The target is the DUF1476 domain-containing protein from Rhizobiaceae.

Target sequence: MADFRDRKKAMEDQYFQDAERTLKLKSRHDRLLAKWIAGLIGRDDVAGYADEITDARFKGGGDAGVLSKALADLQAAGHSISEQDVAAKMREFTVEAAEQL

Starting design, an antibody VH and VL, each numbered sequentially from its first residue: VH: EVQLQQSGADLVKPGASVKLSCTASGFTLTKYNMHWVKQRPEQGLEWIGRIEPERGYIKYDPKFQGKATITTDTSSNTAYLQLSSLTSEDTAVYYCASNANVDGKPIWYWGQGTSVTVSS VL: DIQMTQSPASLSASVGETVTITCRASGNDPFALAWYQQKQGKSPQLLVYSRDKLADGVPSRFSGSGSGTQYSLKINSLQPEDFGSYYCQHELGFPWTFGGGTKLEIK

Computed backbone of the complex, before any changes:
């Protein structure tokens, strides 16, 4: 009985640690992406732009919301970058963010 | 008809300033990015900078920082390029160009160019 | 800043020939590489955007290609209206930079 309860608690602790790691990964990814985009669009307030990217994540269904906002902002700045190219950069920033954890 | 109409040729003295204009017809200038491009005789194209009027973002090539000032006037649908402290190096044709992206496709409108000659 | 090294600086060709103009970017991130045509006394006009996409109204005899730091504009079966100057441009990030240009002349 105690041995089963200890195993259940260990599984629950691992689940929460994995979820926390995922949130840290997405947060770091969004900061890296925002810095890159802010430079491309001429936005001086990088921290404020990062908040907009984070907001798009929560309001836009995760990575899809971030991608949609990133693409729209780059196109409004006159860049001809494709959705595929933006998604590729997001994958690169995901790798970089994982290395920083 | 969609066009960008630029002001006429200017002959100016060294050390003076000049303000070039670029007026949009058939579209609202502030919904597009506005670029200025320099072309000296026997030389290629040089990007000066751009303004995105809707969001207020402006960038210059570092070579033109302090030389060029880009502005817009919404009421007249006109963009301006001011060049200060003119030298012979500023003798060139200057183009305005507006761009936007619609459904992932670029739209570009170019003005006809304005010749600026700096001579003593 | 990304610098663009364009070659050749000038090129002579006959109507009906195929020519290739190249650009090398100094940086690693040239997703938005464009090509422009400029005829004598006229403003530049967009030919290719995003490395390999033709602008509206551009004939299919024009094509762009490349990846990494190496890019090409190919013109198949040259027509009389194709003679003029050609510029590559890196437009992802500021400042935007142009190549030095290629003057394409009739032989």
């Amino acid at each position: 009985m105690a041995d089963f309860r200890d195993r259940k608690k260990a599984m629950e602790d691992q689940y929460f640690q994995d979820a926390e790691r995922t949130l840290k990964l997405k947060s770091r990814h969004d900061r890296l992406l925002a810095k890159w985009i802010a430079g491309l669009i001429g936005r001086d307030d990088v921290a404020g732009y990062a908040d907009e990217i984070t907001d798009a994540r929560f309001k836009g269904g995760g990575d899809a919301g971030v991608l949609s906002k990133a693409l729209a902002d780059l196109q409004a700045a006159g860049h001809s970058i494709s959705e595929q190219d933006v998604a590729a950069k997001m994958r690169e920033f995901t790798v970089e963010a994982a290395e920083q954890l | 008809e969609v066009q960008l109409q630029q002001s006429g040729a200017d002959l100016v003295k060294p050390g003076a300033s000049v303000k070039l204009s670029c007026t949009a017809s058939g579209f609202t200038l502030t919904k597009y990015n506005m670029h200025w491009v320099k072309q000296r005789p026997e030389q290629g194209l040089e990007w000066i900078g751009r303004i995105e009027p809707e969001r207020g973002y402006i960038k210059y090539d570092p070579k033109f920082q302090g030389k060029a000032t880009i502005t817009t006037d919404t009421s007249s649908n006109t963009a301006y390029l001011q060049l200060s402290s003119l030298t012979s190096e500023d003798t060139a044709v200057y183009y305005c160009a507006s761009n936007a992206n619609v459904d992932g496709k670029p739209i570009w409108y170019w003005g006809q160019g304005t010749s600026v000659t700096v001579s003593s | 800043d990304i610098q663009m090294t364009q070659s050749p600086a000038s090129l002579s060709a006959s109507v009906g020939e195929t020519v290739t103009i190249t650009c090398r970017a100094s940086g690693n991130d040239p997703f938005a590489l464009a090509w422009y045509q400029q005829k004598q006394g006229k403003s530049p006009q967009l030919l290719v955007y995003s490395r390999d996409k033709l602008a509206d109204g551009v004939p299919s005899r024009f094509s762009g290609s490349g990846s990494g730091t190496q890019y090409s504009l190919k013109i198949n079966s040259l027509q009389p209206e194709d003679f003029g100057s050609y510029y590559c441009q890196h437009e992802l990030g500021f400042p935007w930079t142009f190549g030095g240009g290629t003057k394409l002349e009739i032989k």

Every structure described here, and every gain, loss or absence of effect, is a computed estimate and not a laboratory measurement.

The first variant makes three changes to the starting design: VH R55K, VL D29I and VL F31K. Together they are predicted to be strongly harmful, and the starting design stays the working design. In it, VH Arg55 forms a salt bridge with target Asp73 and hydrogen-bonds to that residue's backbone. VL Phe31 lies against target Ile81, Asp85 and Lys89, while VL Asp29 has no lasting contact. The model places none of the three new side chains reliably, so their contacts can't be read. One likely problem is that Lys31 swaps an aromatic ring for a positive charge close to target Lys89, but the three effects can't be separated.

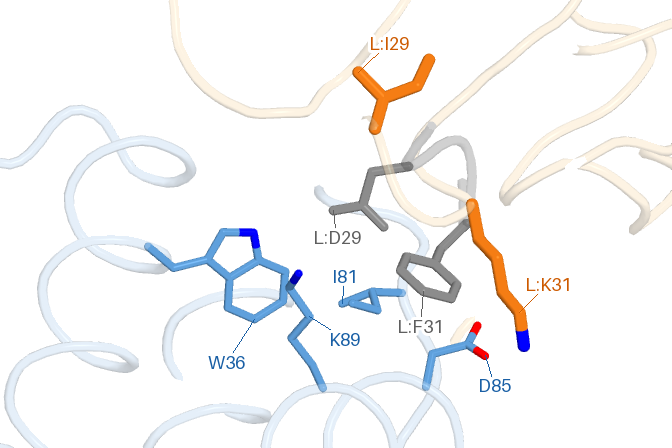
VL F31K and D29I, with the old side chains in gray, the new ones in orange and target Trp36, Ile81, Asp85 and Lys89 in blue. In every panel, a dashed line is a polar contact in that particular model; the text counts only contacts that most of the models share.

VH N101Y and VL G93F come next, as a pair. The pair is predicted to be helpful, and both changes are carried forward. VH Asn101 touches target Gln75 and hydrogen-bonds to the backbone of target His79. Tyr101 keeps both contacts, reaches target His79 and Ser80 with its side chain, and adds a hydrogen bond to the backbone of target Ile81. VL Gly93 makes only glancing contact with target Leu40 and His79, whereas Phe93 sits firmly against Leu40. VL Leu92 and Phe94 lose their contact with His79, but the two larger aromatic side chains probably cover more of the target overall.

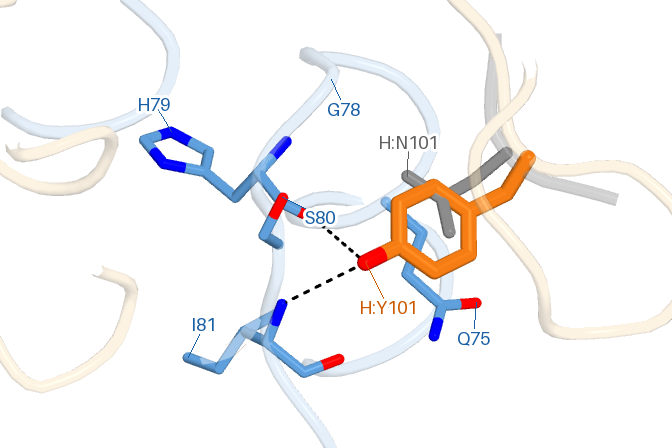
VH N101Y beside target Gln75, Gly78, His79, Ser80 and Ile81.

The next variant combines VH R55L, VH Y101M and VL Y49H. Its predicted affinity is far lower, and the working design is unchanged. At stake are the VH Arg55 salt bridge with target Asp73, the contacts of VH Tyr101 along target Gln75 to Ile81, and the contact of VL Tyr49 with target Ser80. None of the replacements is placed with confidence. Leu55 has no charge to pair with Asp73, which probably contributes, though the other two changes may share the blame.

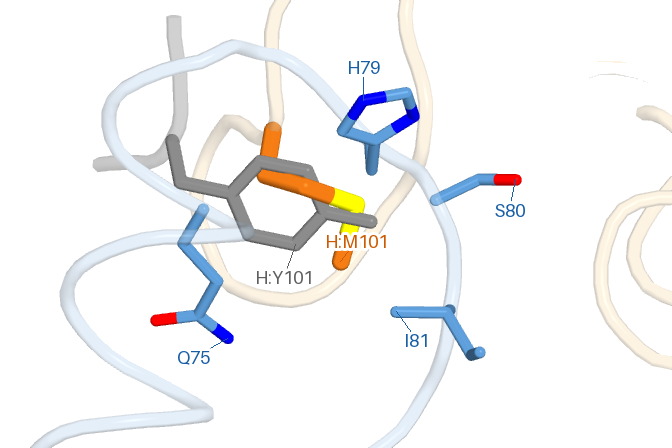
VH Y101M beside target Gln75, His79, Ser80 and Ile81.

VH Y101V is tested alone. It is predicted to be helpful and joins the working design. The contacts don't explain why. Val101 touches target Gln75 and Gly78 but gives up the tyrosine's reach to His79 and Ser80 and its two hydrogen bonds to the target's backbone. Elsewhere, VH Arg50 loses a hydrogen bond to the backbone of target Ala77, VL Ser50 loses one to target Asp85, and VL Glu91 loses one to target Ser80. The only listed gain is VH Pro106 against Ser80. A smaller side chain is favored here despite a shorter list of contacts.

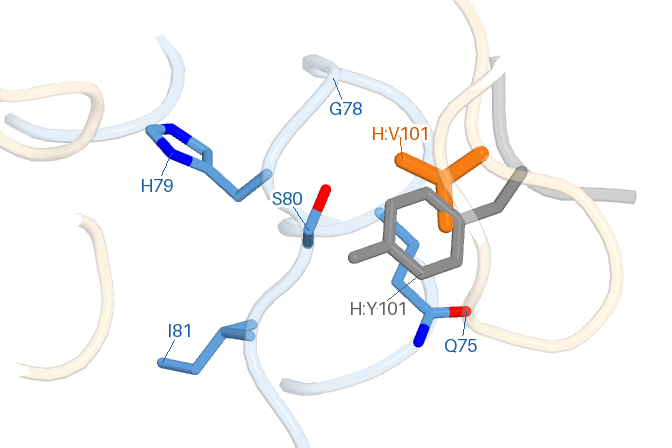
VH Y101V beside target Gln75, Gly78, His79, Ser80 and Ile81.

VH V101L and VL S50N are made together. The pair is predicted to be harmless, with affinity about level, and it is not carried forward. Leu101 keeps the valine's contacts with target Gln75 and Gly78 and extends to His79 and Ser80. VL Asn50 preserves the serine's hydrogen bond to the backbone of target Ser80, and VH Asn33 gains one to the backbone of target Ala77. Both changes are chemically mild, nonpolar for nonpolar and polar for polar, which probably accounts for the small effect.

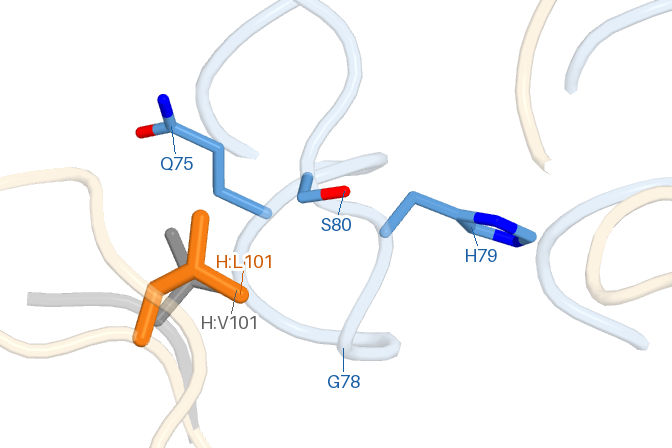
VH V101L beside target Gln75, Gly78, His79 and Ser80.

VL D29Y is a single change in CDR-L1. Predicted affinity hardly moves, and the working design keeps Asp29. The aspartate has no lasting contact with the target, and Tyr29 only grazes target Lys89. With so little contact before or after, a neutral result is unsurprising.

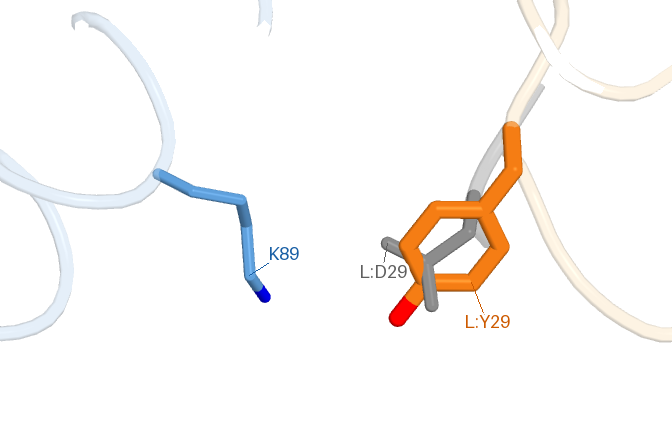
VL D29Y near target Lys89.

VH Y57F removes one hydroxyl group from CDR-H2. It is predicted to be harmful, so Tyr57 stays. The tyrosine lies against target Ile41, Gly42 and Arg43 and hydrogen-bonds to Arg43. Phe57 keeps its place against Ile41 and Arg43 but loses the contact with Gly42 and, lacking the hydroxyl, the hydrogen bond. That lost polar contact is the likeliest reason for the drop.

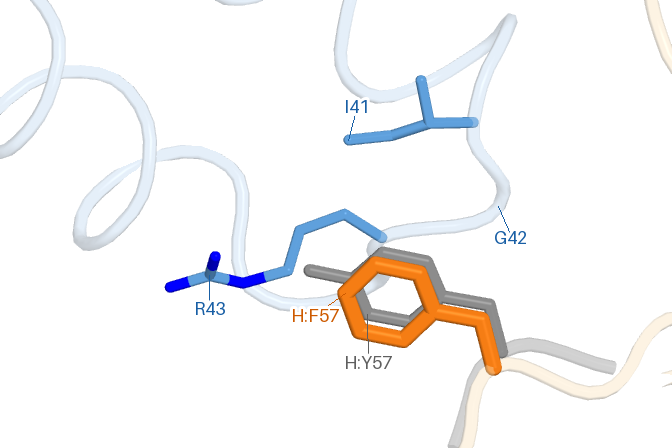
VH Y57F beside target Ile41, Gly42 and Arg43.

VH V101H, VL F31Y and VL L92F are combined. Predicted affinity is lower, and none of the three is kept. Locally, much looks like a gain: His101 adds hydrogen bonds to the backbone of target Gln75 and His79 and touches Ser80, while VL Phe92 adds target Trp36, His79 and Ile81 to the leucine's contact with Leu40. VL Tyr31, however, loses the phenylalanine's contacts with Trp36 and Lys89. Away from the changes, VH Lys59 loses its salt bridge with target Asp44 and VH Pro106 its contact with Ser80. The broken charge pair may outweigh the gains, but no single change can be blamed.

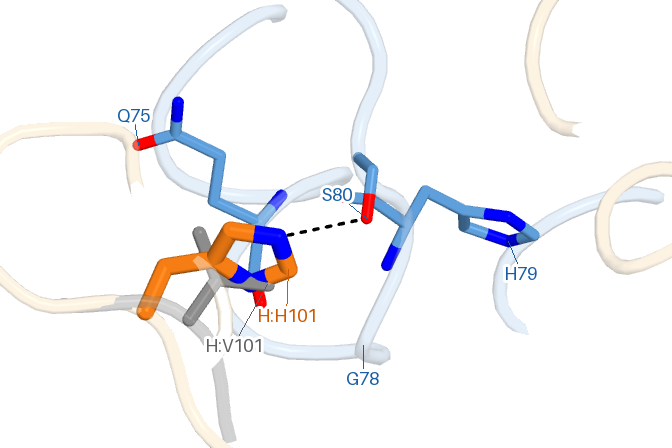
VH V101H beside target Gln75, Gly78, His79 and Ser80.

VH N33W puts the largest natural side chain into CDR-H1. It is predicted to be strongly harmful, and Asn33 remains. Trp33 retains the hydrogen bond to the backbone of target Ala76 and touches Ala76, Ala77 and Gly78. Its neighbors change more: VH Arg55 loses both its salt bridge and its backbone hydrogen bond with target Asp73, and the hydrogen bond of VH Arg50 moves from the backbone of target Ile41 to that of Ala77. The tryptophan's bulk probably disturbs these arginines.

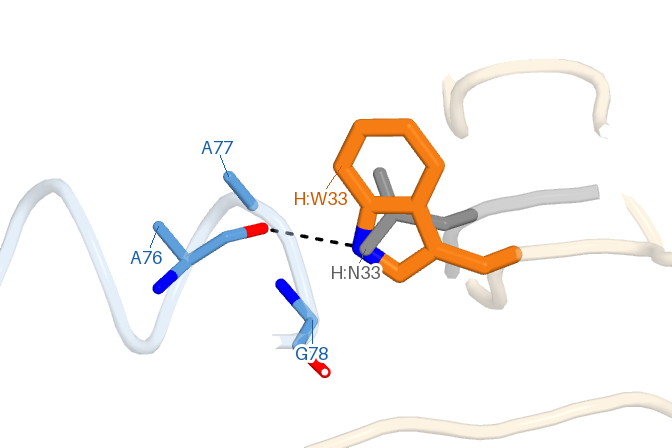
VH N33W beside target Ala76, Ala77 and Gly78.

VH P53I, VH P106L and VL F93G are made together. The set is predicted to be harmful and is dropped. VH residue 53 has no lasting contact in either form, and Leu106 still touches target Ser80 as the proline does. VL Phe93 lies against target Trp36 and Leu40, while Gly93 merely grazes Leu40 and His79. VH Lys59 also loses its salt bridge with target Asp44. Losing the aromatic ring at VL position 93 probably contributes, though the set doesn't isolate it.

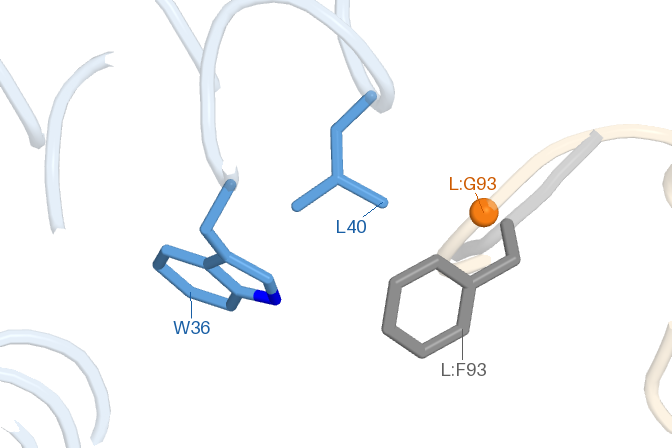
VL F93G beside target Trp36 and Leu40.

VH E52L, VL P30L and VL L92Y form another set of three. It is predicted to be helpful, and all three changes enter the working design. VH residue 52 makes only slight contact before and after, and VL residue 30 makes none that lasts. VL Tyr92 keeps the leucine's contact with target Leu40, adds Ile81 and hydrogen-bonds to Trp36. VH Val101 and Asp103 gain backbone hydrogen bonds to target Gln75, while VH Arg55 loses its hydrogen bond to the backbone of Asp73 and VH Tyr57 its bond to Arg43. Tyr92, both aromatic and polar, is a plausible contributor, but the credit can't be divided.

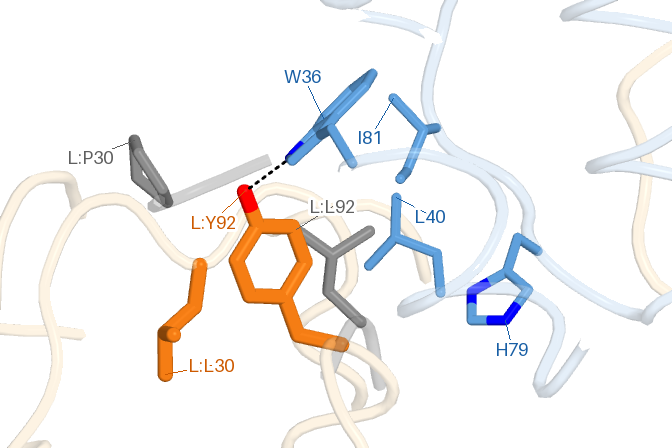
VL L92Y and P30L, with target Trp36, Leu40, His79 and Ile81.

VH P106S is a lone change in CDR-H3. It is predicted to be harmless, and the working design keeps the proline. Either residue only brushes target Ser80. The backbone hydrogen bonds from VH Val101 and Asp103 to target Gln75 disappear, yet predicted affinity holds, which suggests that those bonds matter little by themselves.

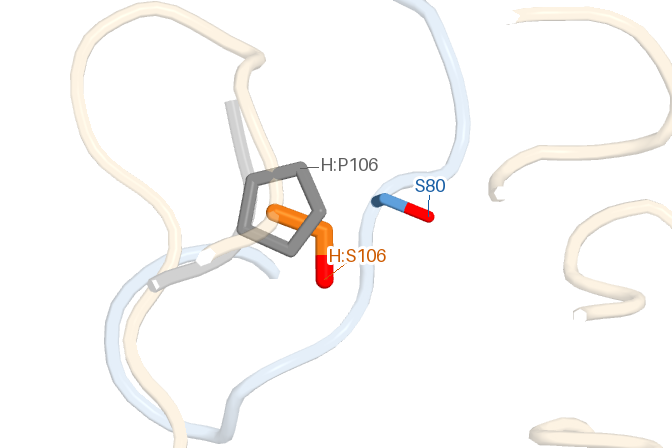
VH P106S near target Ser80.

VH K59L replaces a charged side chain with a nonpolar one. It is predicted to be strongly harmful, and Lys59 stays. Leu59 still rests against target Gly42 but cannot form the salt bridge with target Asp44. Backbone hydrogen bonds from VH Val101, Asp103 and Gly104 to Gln75 go too. Since P106S loses the first two without penalty, the missing charge pair is the likelier cause.

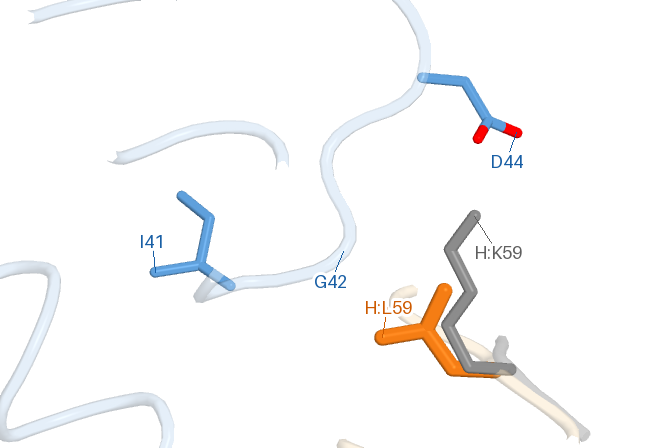
VH K59L beside target Ile41, Gly42 and Asp44.

VH N33F and VL F93R are paired. Predicted affinity falls steeply, and neither is kept. VH Asn33 hydrogen-bonds to the backbone of target Ala76 and touches Ala77; VL Phe93 sits against target Trp36, Gly39 and Leu40. Neither new side chain has a dependable position. Phe33 has no polar group to replace the asparagine's hydrogen bond, a probable part of the loss.

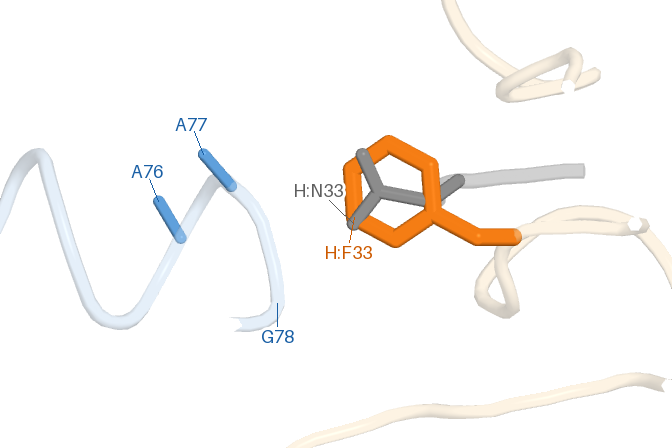
VH N33F beside target Ala76, Ala77 and Gly78.

VL Y49V and VL F94K change two aromatic residues at once. The pair is predicted to be strongly harmful and is rejected. Tyr49 touches target Ser80, and Phe94 lies against target Ile41 and Gly42. The model gives no trustworthy placement for either replacement. A charged lysine is probably a poor substitute for Phe94 beside nonpolar Ile41, but the contribution of Y49V remains unknown.

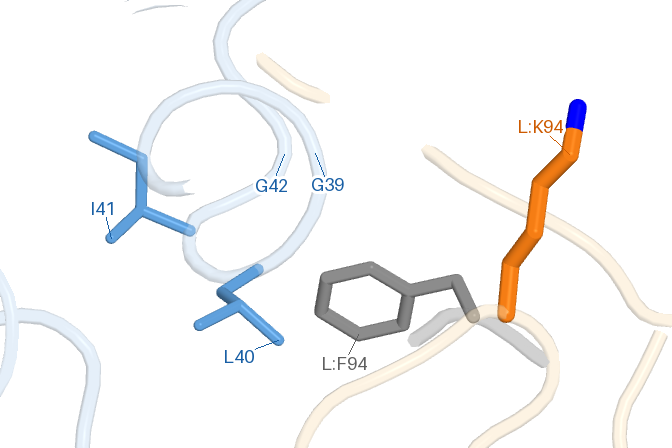
VL F94K, laid onto the earlier design's pose, with target Gly39, Leu40, Ile41 and Gly42.

The best design overall is the one that gained VH E52L, VL P30L and VL L92Y on top of VH N101V and VL G93F, and its predicted affinity is far higher than the starting design's: VH: EVQLQQSGADLVKPGASVKLSCTASGFTLTKYNMHWVKQRPEQGLEWIGRILPERGYIKYDPKFQGKATITTDTSSNTAYLQLSSLTSEDTAVYYCASNAVVDGKPIWYWGQGTSVTVSS VL: DIQMTQSPASLSASVGETVTITCRASGNDLFALAWYQQKQGKSPQLLVYSRDKLADGVPSRFSGSGSGTQYSLKINSLQPEDFGSYYCQHEYFFPWTFGGGTKLEIK

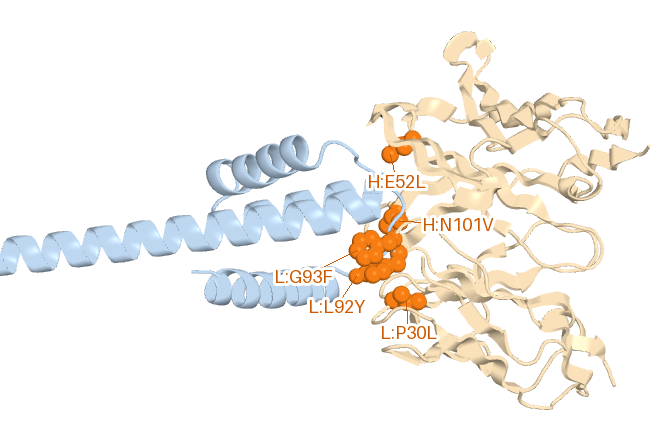
The whole final complex, target in pale blue and binder in pale orange, with side chains that differ from the start as orange spheres.

For this target, the predictions favor a VH that offers positive charge to its acidic residues. Lys59, paired with target Asp44, has the clearest support, because losing it alone is costly. Arg55, paired with Asp73, should also stay, although both replacements were tested alongside other changes. Asn33 suits its place against target Ala76 and Ala77: tryptophan fails there alone, and phenylalanine fails in a pair. Tyr57 is favored over phenylalanine, but its hydrogen bond to Arg43 is absent from the final design, so the hydroxyl's role is less certain. At position 101, valine beats tyrosine directly, and leucine looks tolerable.

The VL should present aromatic side chains to the nonpolar patch around target Trp36, Leu40 and Ile41. Phe31, Tyr92, Phe93 and Phe94 do so in the final design, though the evidence for each comes from combined changes. Tyr49 is best left alone for the same reason. At position 50, a small polar residue, serine or perhaps asparagine, keeps the hydrogen bond to the backbone of Ser80. Arg51 pairs with target Asp85 and is untested, so keeping it is the cautious choice.

VL position 29 and VH position 106 tolerate the single changes tried and offer room for other needs. What the predictions advise against is removing the charge at VH 59, forcing bulk into VH 33, and placing lysine or arginine where the VL's aromatic residues meet the target. A longer list of contacts is no guarantee either, as VH Y101V shows.